Target, a bacterial restriction endonuclease subunit S (possibly a single domain of it): MKLFEELIKKENFKLAKVKEFIDYIQPTKFIVKSDKYSPEFKTPVLTANQKFILGYTNEEDNIFYSSKENPVIIFDDFTTDLKWVDFDFKVKSSAIKILVPKNNDINIKFFYYWLNFINNTEESSKDHKRHWISIFAEKLFPLPSLLVQNKIVNILDTFSIFSAEL

Starting design, a 65-residue minibinder: MSEKSSIELTKEEFKALLKLLNKEIKNTTDKEDDKIFQRLWIKTKKEYYQQFGYDEDDDDLQADI

Here is the predicted structure of the unmutated complex.
């Protein structure tokens, strides 16, 4: 998204290494055991690709508990696809990394918008199996103050809502 | 509405607590406990990095649950 670049260049920021601000959680505990899905079941089974919700499971154990107050990013370590998640879930694949903030100096949704910008403007290698650890966690990203991060997120949220209505 | 409180922990106490929580998350079968332990583990790890910063020597604190 070119808008992210236009917004950030107007601000004071430092370049920061991703792994200093973003942590990840391995998906293993949260991988669904059964592929028997039903729309009547409670828990969504996620992928990071365009089919986001693969189905719903009746499994009640080993759920990742996310919410609007504690949102996460799911990132496919193979394809570099990513999704925003603010609800409880299980995952389909061991390729997923669950991204969370390491500290209070990062707004995780600001990082989500930057990561989407990078994915849309830089050609990522789809041949690497460990994109998060070997490539993305070592990248530098522009880190402005938390107030500026929040301002940029508010602007981008507004544009995302209008775009989704088309 | 949850009542909230705080305690101060040393760096070593944080590390010990994170190891304990990681072990409990792998072993718990009670769903309400699993939810609380998961949230507590995430909060504790985040507070650790907030207070002491990221250090390459802390790689053994990565989530393997």
């Amino acid at each position: 998204m070119k808008l992210f670049e236009e917004l950030i260049k107007k601000e004071n920021f430092k370049l920061a290494k991703v792994k200093e601000f973003i942590d990840y959680i391995q998906p293993t505990k949260f991988i669904v055991k059964s592929d028997k899905y039903s729309p009547e079941f409670k828990t969504p089974v996620l992928t990071a690709n365009q089919k986001f919700i693969l189905g719903y499971t009746n499994e009640e154990d080993n759920i990742f508990y996310s919410s609007k107050e504690n949102p996460v990013i799911i990132f496919d370590d193979f394809t570099t696809d990513l999704k925003w998640v603010d609800f409880d879930f299980k995952v389909k694949s061991s390729a997923i990394k669950i991204l969370v903030p390491k500290n209070n100096d990062i707004n995780i949704k600001f990082f989500y918008y930057w990561l989407n910008f990078i994915n849309n403007t830089e050609e990522s290698s789809k041949d690497h199996k460990r994109h998060w650890i070997s490539i993305f966690a070592e990248k530098l990203f522009p880190l402005p103050s938390l107030l500026v991060q929040n301002k940029i997120v508010n602007i981008l949220d507004t544009f995302s809502i209008f775009s989704a209505e088309l | 509405m949850s009542e909230k409180s705080s305690i101060e922990l040393t760096k070593e106490e944080f590390k010990a607590l994170l190891k304990l929580l990681n072990k409990e998350i792998k072993n718990t079968t009670d769903k309400e406990d699993d939810k609380i332990f998961q949230r507590l583990w995430i909060k504790t790890k985040k507070e650790y990095y907030q207070q002491f910063g990221y250090d390459e020597d802390d790689d053994d604190l990565q989530a393997d649950i």

The target's site combines ring-bearing and nonpolar residues (Tyr24, Ile25, Phe30, Ile63, Phe64, Tyr65, Val100, Pro101) with charged ones (Lys19, Glu20, Asp23, Lys29, Glu60), and includes a polar loop running from Lys102 to Asn104. The binder meets it mainly with its second helix, helped by the first helix and a C-terminal loop. All structures and binding outcomes here are computed estimates, and none has been measured.

Each variant is compared with the baseline, the best design up to that point. Substitutions are always in the binder.

Q: Could Gln38Glu weaken the predicted interaction with the target?

A: Yes, it likely weakens it. Gln38, in the second helix, lies against target Phe30, Phe64 and Tyr65 and hydrogen-bonds to the backbone of target Ile63 and Tyr65. Glutamate loses the Ile63 bond and the packing against Tyr65. An amide can both donate and accept hydrogen bonds, whereas a carboxylate only accepts, and its charge probably sits poorly among aromatic rings. Gln38 stays.

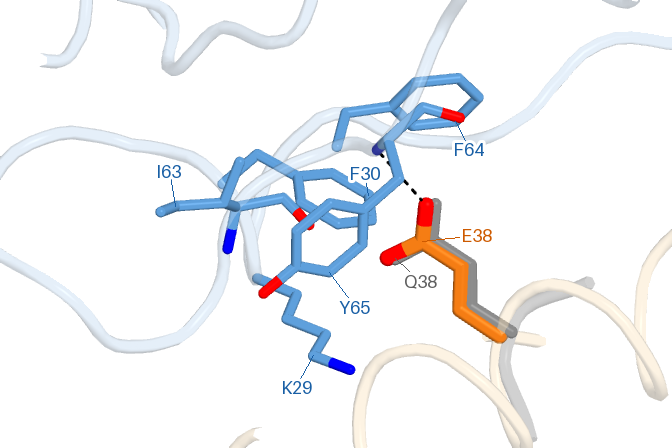
Gln38Glu beside target Phe30, Ile63, Phe64 and Tyr65, with the old side chain in gray, the new one in orange and target residues in blue. Throughout, dashed lines are the polar contacts of just the one model drawn; only those that persist from model to model count as bonds in the text.

Q: Does modelled binding survive Lys35Arg intact?

A: Yes, it is predicted to be about the same. Lysine and arginine both rest against target Tyr65 from this second-helix position, as expected of long, positive side chains that can lie along a ring. The baseline keeps Lys35.

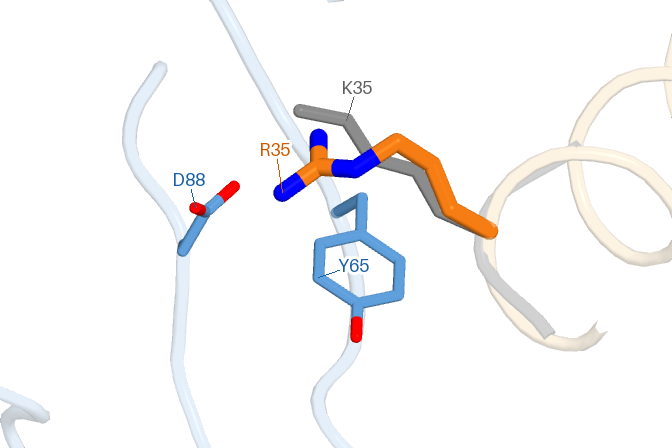
Lys35Arg with target Tyr65 and Asp88.

Q: Is Arg39Lys tolerated without loss of predicted affinity?

A: Yes, computed affinity is essentially unchanged. Although position 39 is in the second helix, neither side chain holds a lasting contact with the target. Binder Gln38 loses touch with target Phe64 at no evident cost. Arg39 stays.

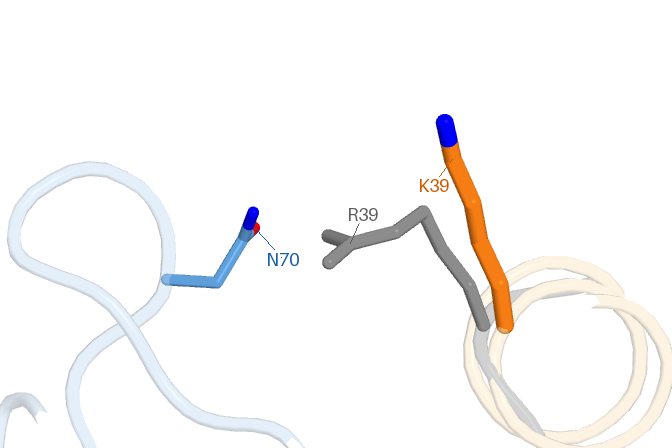
Arg39Lys with target Asn70.

Q: Could Lys35Trp with Gln62Arg weaken the predicted interaction?

A: Yes, the pair likely weakens it. Trp35 leans on target Tyr65 as lysine does. In the binder's loop, Gln62 only grazes target Asp23 and Tyr24, while Arg62 forms a salt bridge with the first and packs against the second. It also brings positive charge near target Lys102, and binder Ile25 loses its packing against target Lys29. Repulsion may offset the new bridge, but the substitutions cannot be judged separately. Neither is kept.

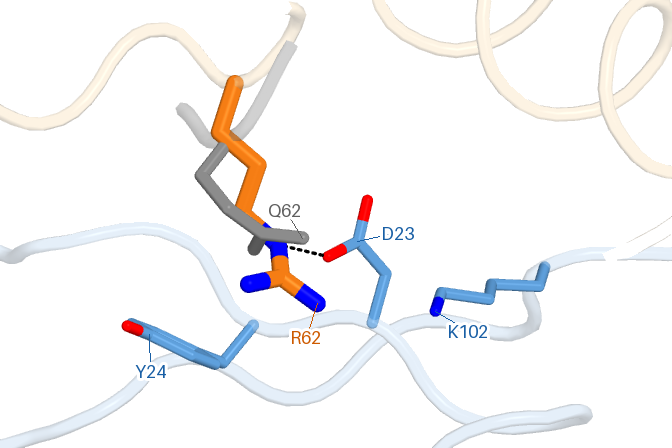
Gln62Arg with target Asp23, Tyr24 and Lys102.

Q: Does modelled binding survive Gln62Asn intact?

A: Yes, it is expected to stay similar. The shorter amide hydrogen-bonds to target Asp23 and settles against target Tyr24, both of which glutamine merely brushes. These contacts bring no clear gain, perhaps because ordering a flexible loop has its own cost. Gln62 stays.

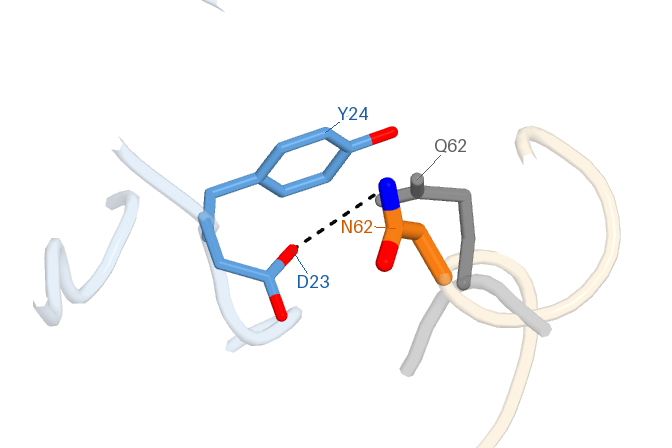
Gln62Asn with target Asp23 and Tyr24.

Q: Is Gln50Lys tolerated without loss of predicted affinity?

A: No, computed affinity falls sharply. Gln50, late in the second helix, fits against target Asn103 and Asn104 and hydrogen-bonds to the Asn104 backbone. The lysine variant cannot be placed reliably on the target, so its contacts are unknown. A neutral amide may suit this loop better than a long, charged side chain. The variant is dropped.

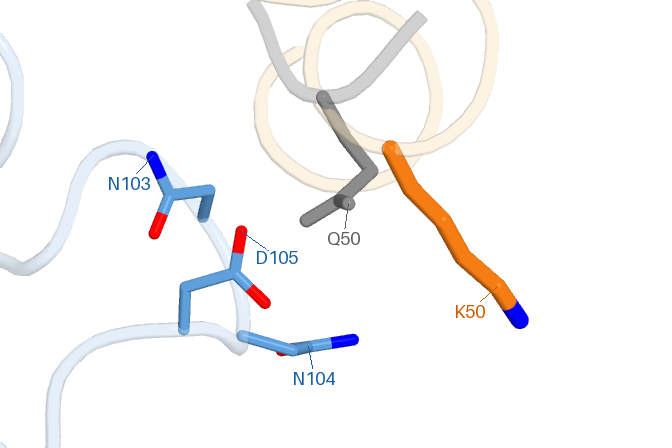
Gln50Lys with target Asn103, Asn104 and Asp105.

Q: Could Ile65Phe weaken the predicted interaction?

A: Unlikely; it should strengthen it. The binder's last residue, Ile65, touches target Ile25 and Phe30. Phenylalanine keeps these contacts and also reaches target Lys29, its broad ring plausibly covering more of the nonpolar patch. That seems to outweigh losses elsewhere: binder Gln38 and Ile42 ease away from target Phe64, and Ile42 also leaves target Ile25. Phe65 enters the baseline.

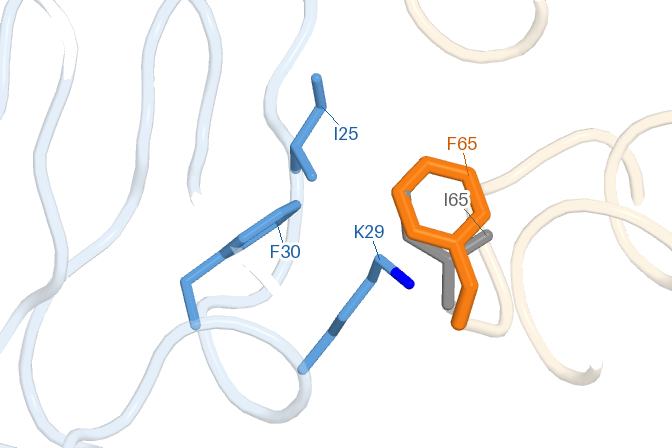
Ile65Phe with target Ile25, Lys29 and Phe30.

Q: Does modelled binding survive Lys31Val intact?

A: Yes, little change is predicted. Lys31, early in the second helix, lies against target Glu60 and forms a salt bridge with it. Valine is short and uncharged, and only skims target Glu60 and Tyr65. The bridge appears dispensable, as is common for charge pairs that compete with water. The baseline retains Lys31.

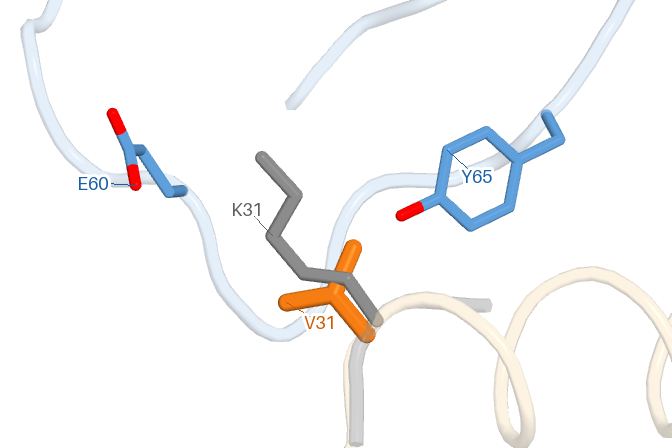
Lys31Val with target Glu60 and Tyr65.

Q: Are Lys45Gln and Lys46Ile together tolerated without loss of predicted affinity?

A: Yes, computed affinity is about level. Both sit in the second helix. Gln45 gives up lysine's salt bridge and packing with target Asp23. Ile46 loses a hydrogen bond to target Asn104, but still touches target Lys102 and Asn103 and adds Pro101. Nonpolar contact may compensate for the polar losses, or neither change may matter much. Both lysines stay.

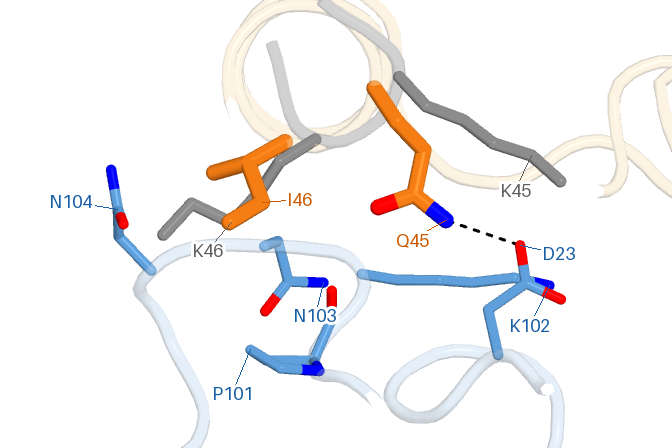
Lys45Gln and Lys46Ile with target Asp23, Pro101, Lys102, Asn103 and Asn104.

Q: Could Tyr49Leu weaken the predicted interaction?

A: Yes, it likely does. Either side chain reaches target Lys102 from the second helix, but with leucine the neighboring contacts loosen. Binder Lys45 no longer packs against target Asp23, and binder Tyr54 leaves target Lys19 and Glu20. The tyrosine ring may both offer the lysine a flat face and support the residues around it. Tyr49 stays.

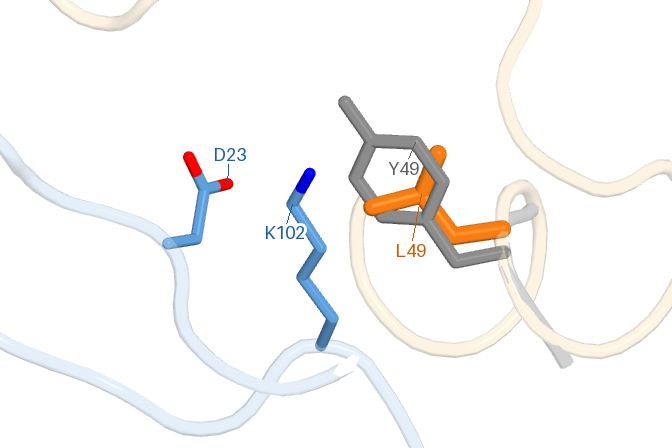
Tyr49Leu with target Asp23 and Lys102.

Q: Does modelled binding survive Asp34Tyr with Tyr54Asp intact?

A: No, it is predicted to weaken greatly. In the second helix, Tyr34 trades a salt bridge with target Lys29 for contact with target Tyr65. In the loop, Asp54 gains a salt bridge to target Lys102 but abandons target Lys19 and Glu20. Binder Ile25 also loses its hold on target Lys29, and binder Gln38 leaves target Phe30. Renewed packing by binder Ile42 and Gln50 does not make up for this. Either substitution could be responsible, and both are discarded.

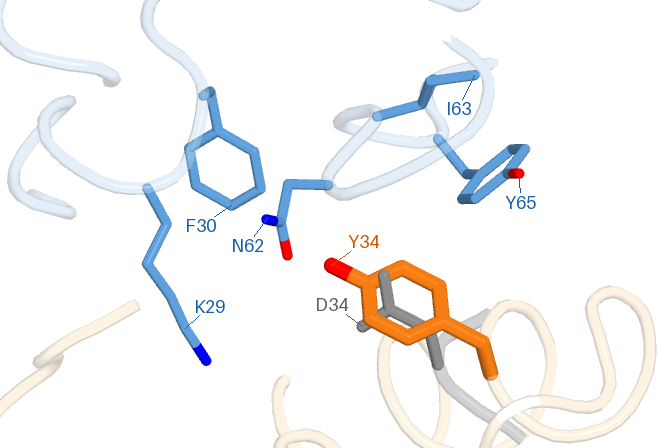
Asp34Tyr with target Lys29, Phe30, Asn62, Ile63 and Tyr65.

Q: Are Trp41Leu and Gln50Met together tolerated without loss of predicted affinity?

A: No, the computed loss is large. Trp41 reaches from the second helix to target Ile25, whereas the smaller leucine finds no regular partner, although binder Ile42 regains contact with that residue. Met50 lies against target Asn103 and Asn104 but lacks glutamine's hydrogen bond to the backbone. Lost nonpolar coverage and the missing bond could each contribute. Neither substitution is kept.

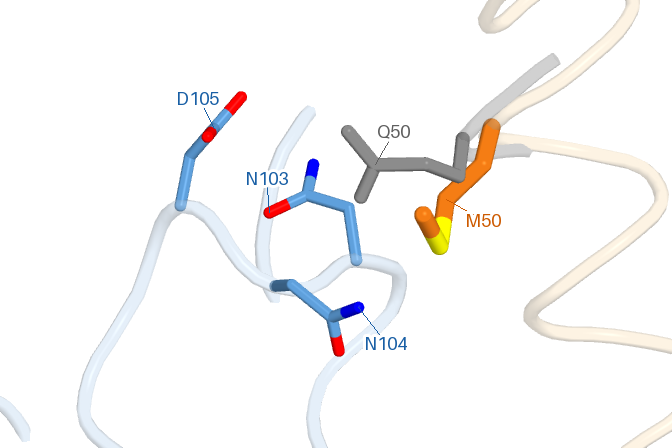
Gln50Met with target Asn103, Asn104 and Asp105.

Q: Could Gln50Phe weaken the predicted interaction?

A: Yes, it likely weakens it. Phenylalanine cannot replace the hydrogen bond to the backbone of target Asn104 and makes no stable contact of its own. Binder Lys46 loses its bond to Asn104 as well. This polar loop seems to need a hydrogen-bonding partner more than bulk. Gln50 stays.

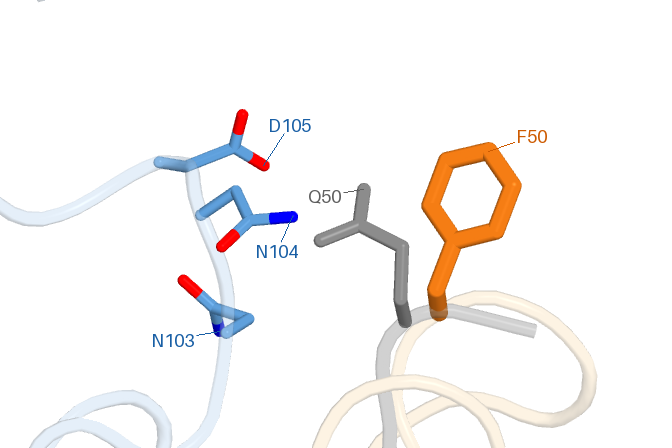
Gln50Phe with target Asn103, Asn104 and Asp105.

Q: Does modelled binding survive Ile25Phe intact?

A: No, it is expected to weaken. Binder Ile25, in the first helix, packs against target Lys29 and makes a backbone hydrogen bond to it. Phenylalanine preserves both and adds target Phe30. However, binder Gln38 shifts from target Phe30 to Phe64, binder Lys31 stops packing against target Glu60, and binder Ala63 leaves target Ile25. The larger ring may gain its contact by displacing others. The isoleucine stays.

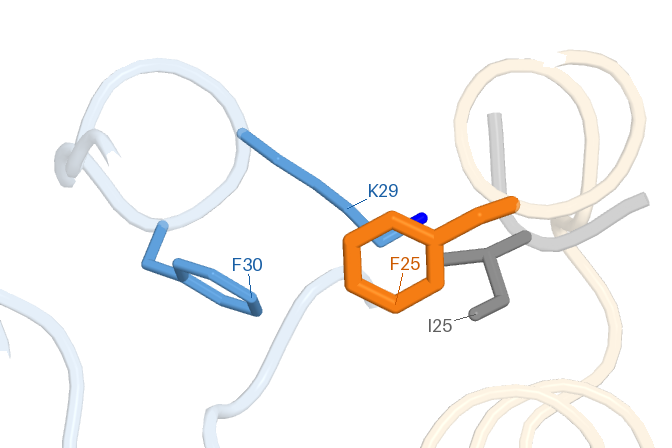
Ile25Phe with target Lys29 and Phe30.

Q: Are Asp34Thr and Tyr49Glu together tolerated without loss of predicted affinity?

A: No, computed affinity drops steeply. No dependable bound arrangement emerges, so the new contacts cannot be read. Threonine removes the charge that pairs with target Lys29, and glutamate removes the ring that rests against target Lys102. The result fits a role for Asp34, Tyr49 or both, and the baseline keeps them.

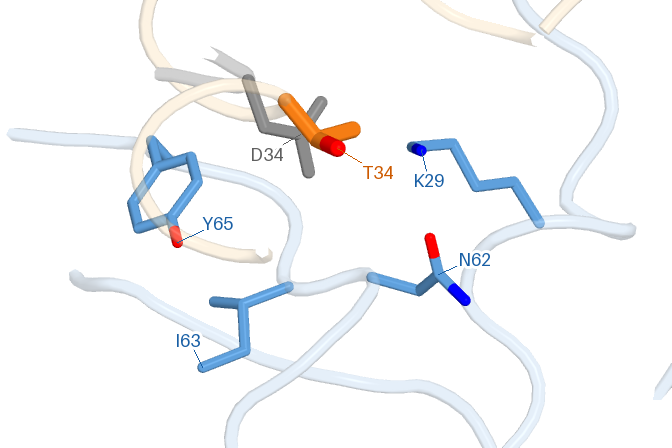
Asp34Thr, with the variant laid onto the baseline's pose, beside target Lys29, Asn62, Ile63 and Tyr65.

Q: Could Ile42Leu with Gln50Asn weaken the predicted interaction?

A: Unlikely; the pair should strengthen it. In the baseline, Ile42 only brushes target Phe64 from the middle of the second helix, while leucine, branching farther from the backbone, meets target Val100. Asn50 keeps the hydrogen bond to the backbone of target Asn104 and adds packing against target Asn103 and Asn104. A closer fit at either spot could explain the gain. Both substitutions join the baseline.

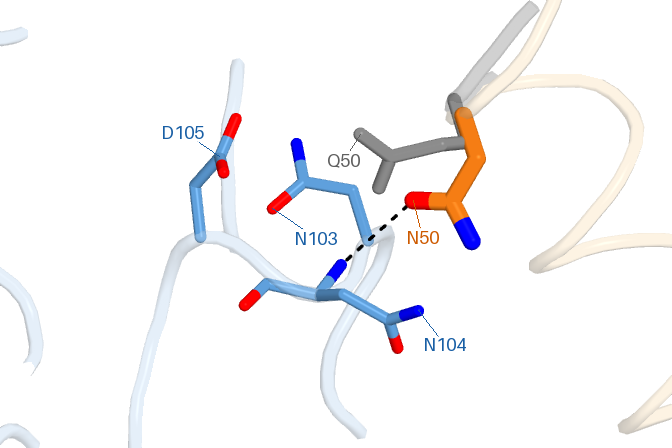
Gln50Asn with target Asn103, Asn104 and Asp105.

Q: Does modelled binding survive Ile25Gln with Leu42Ile intact?

A: No, it is predicted to weaken. Binder Gln25 keeps the backbone hydrogen bond to target Lys29 but loses the packing against it. Restored Ile42 exchanges target Val100 for target Ile25 and Phe64, and binder Gln38 moves from target Phe30 to Phe64. Because position 25 changes too, this reversal does not isolate the value of Leu42. The baseline is unchanged.

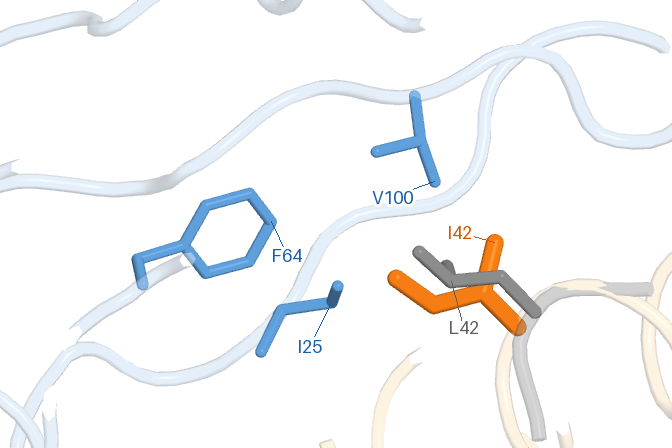
Leu42Ile with target Ile25, Phe64 and Val100.

Q: Is Lys35Arg tolerated in this baseline without loss of predicted affinity?

A: Yes, computed affinity is about the same, as it is in the starting design. Arginine again takes over lysine's contact with target Tyr65, suggesting that the two are interchangeable here. Lys35 stays.

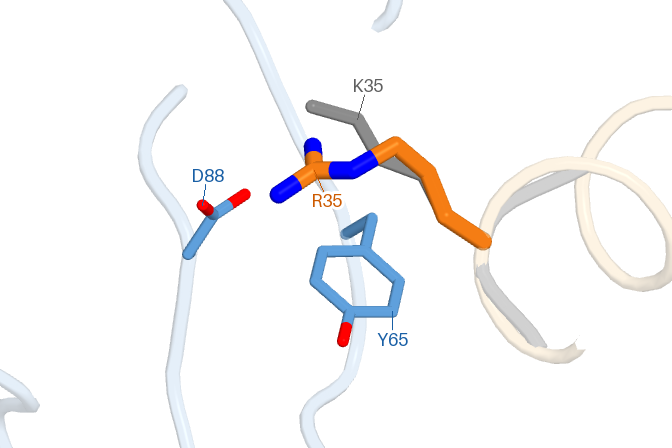
Lys35Arg with target Tyr65 and Asp88.

The best design overall carries Ile42Leu, Gln50Asn and Ile65Phe. It is predicted to bind far better than the starting design, and its interface is modelled with confidence.

Final design: MSEKSSIELTKEEFKALLKLLNKEIKNTTDKEDDKIFQRLWLKTKKEYYNQFGYDEDDDDLQADF

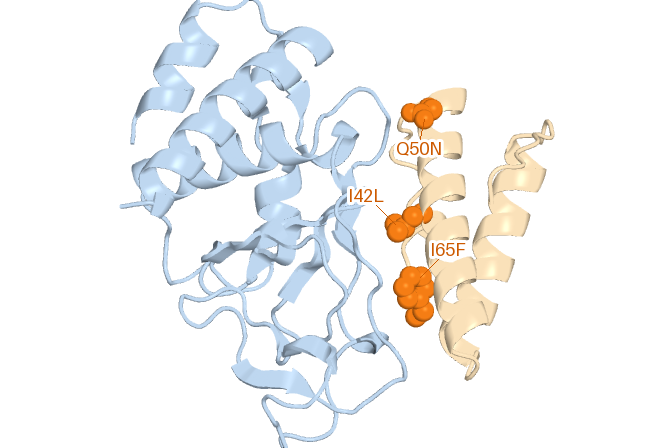
The whole final complex, with the target in pale blue, the binder in pale orange and side chains that differ from the start as orange spheres.

For this target, the predictions favor nonpolar coverage combined with well-placed neutral amides. An aromatic ring at binder position 65 spans target Ile25, Lys29 and Phe30, while isoleucine at binder position 25 fits beside target Lys29. Binder Gln38 supplies an amide to the backbone of target Ile63 and Tyr65, and an amide at binder position 50 does the same for target Asn104. The preferred combination is Asn50 with Leu42, which reaches target Val100. Binder Tyr49 provides a ring against target Lys102.

Binder Asp34 (facing target Lys29), Trp41 (target Ile25) and Tyr54 (target Lys19, Glu20 and Lys102) also look worth keeping, though the evidence comes only from paired substitutions. Binder positions 31, 35, 39 and 62 each accept a replacement with little predicted effect, as do 45 and 46 together.

The predictions argue against an acid at binder position 38, lysine or phenylalanine at 50, leucine at 49 and phenylalanine at 25. They also give little reason to chase salt bridges or extra contacts at the expense of packing and hydrogen bonds already in place.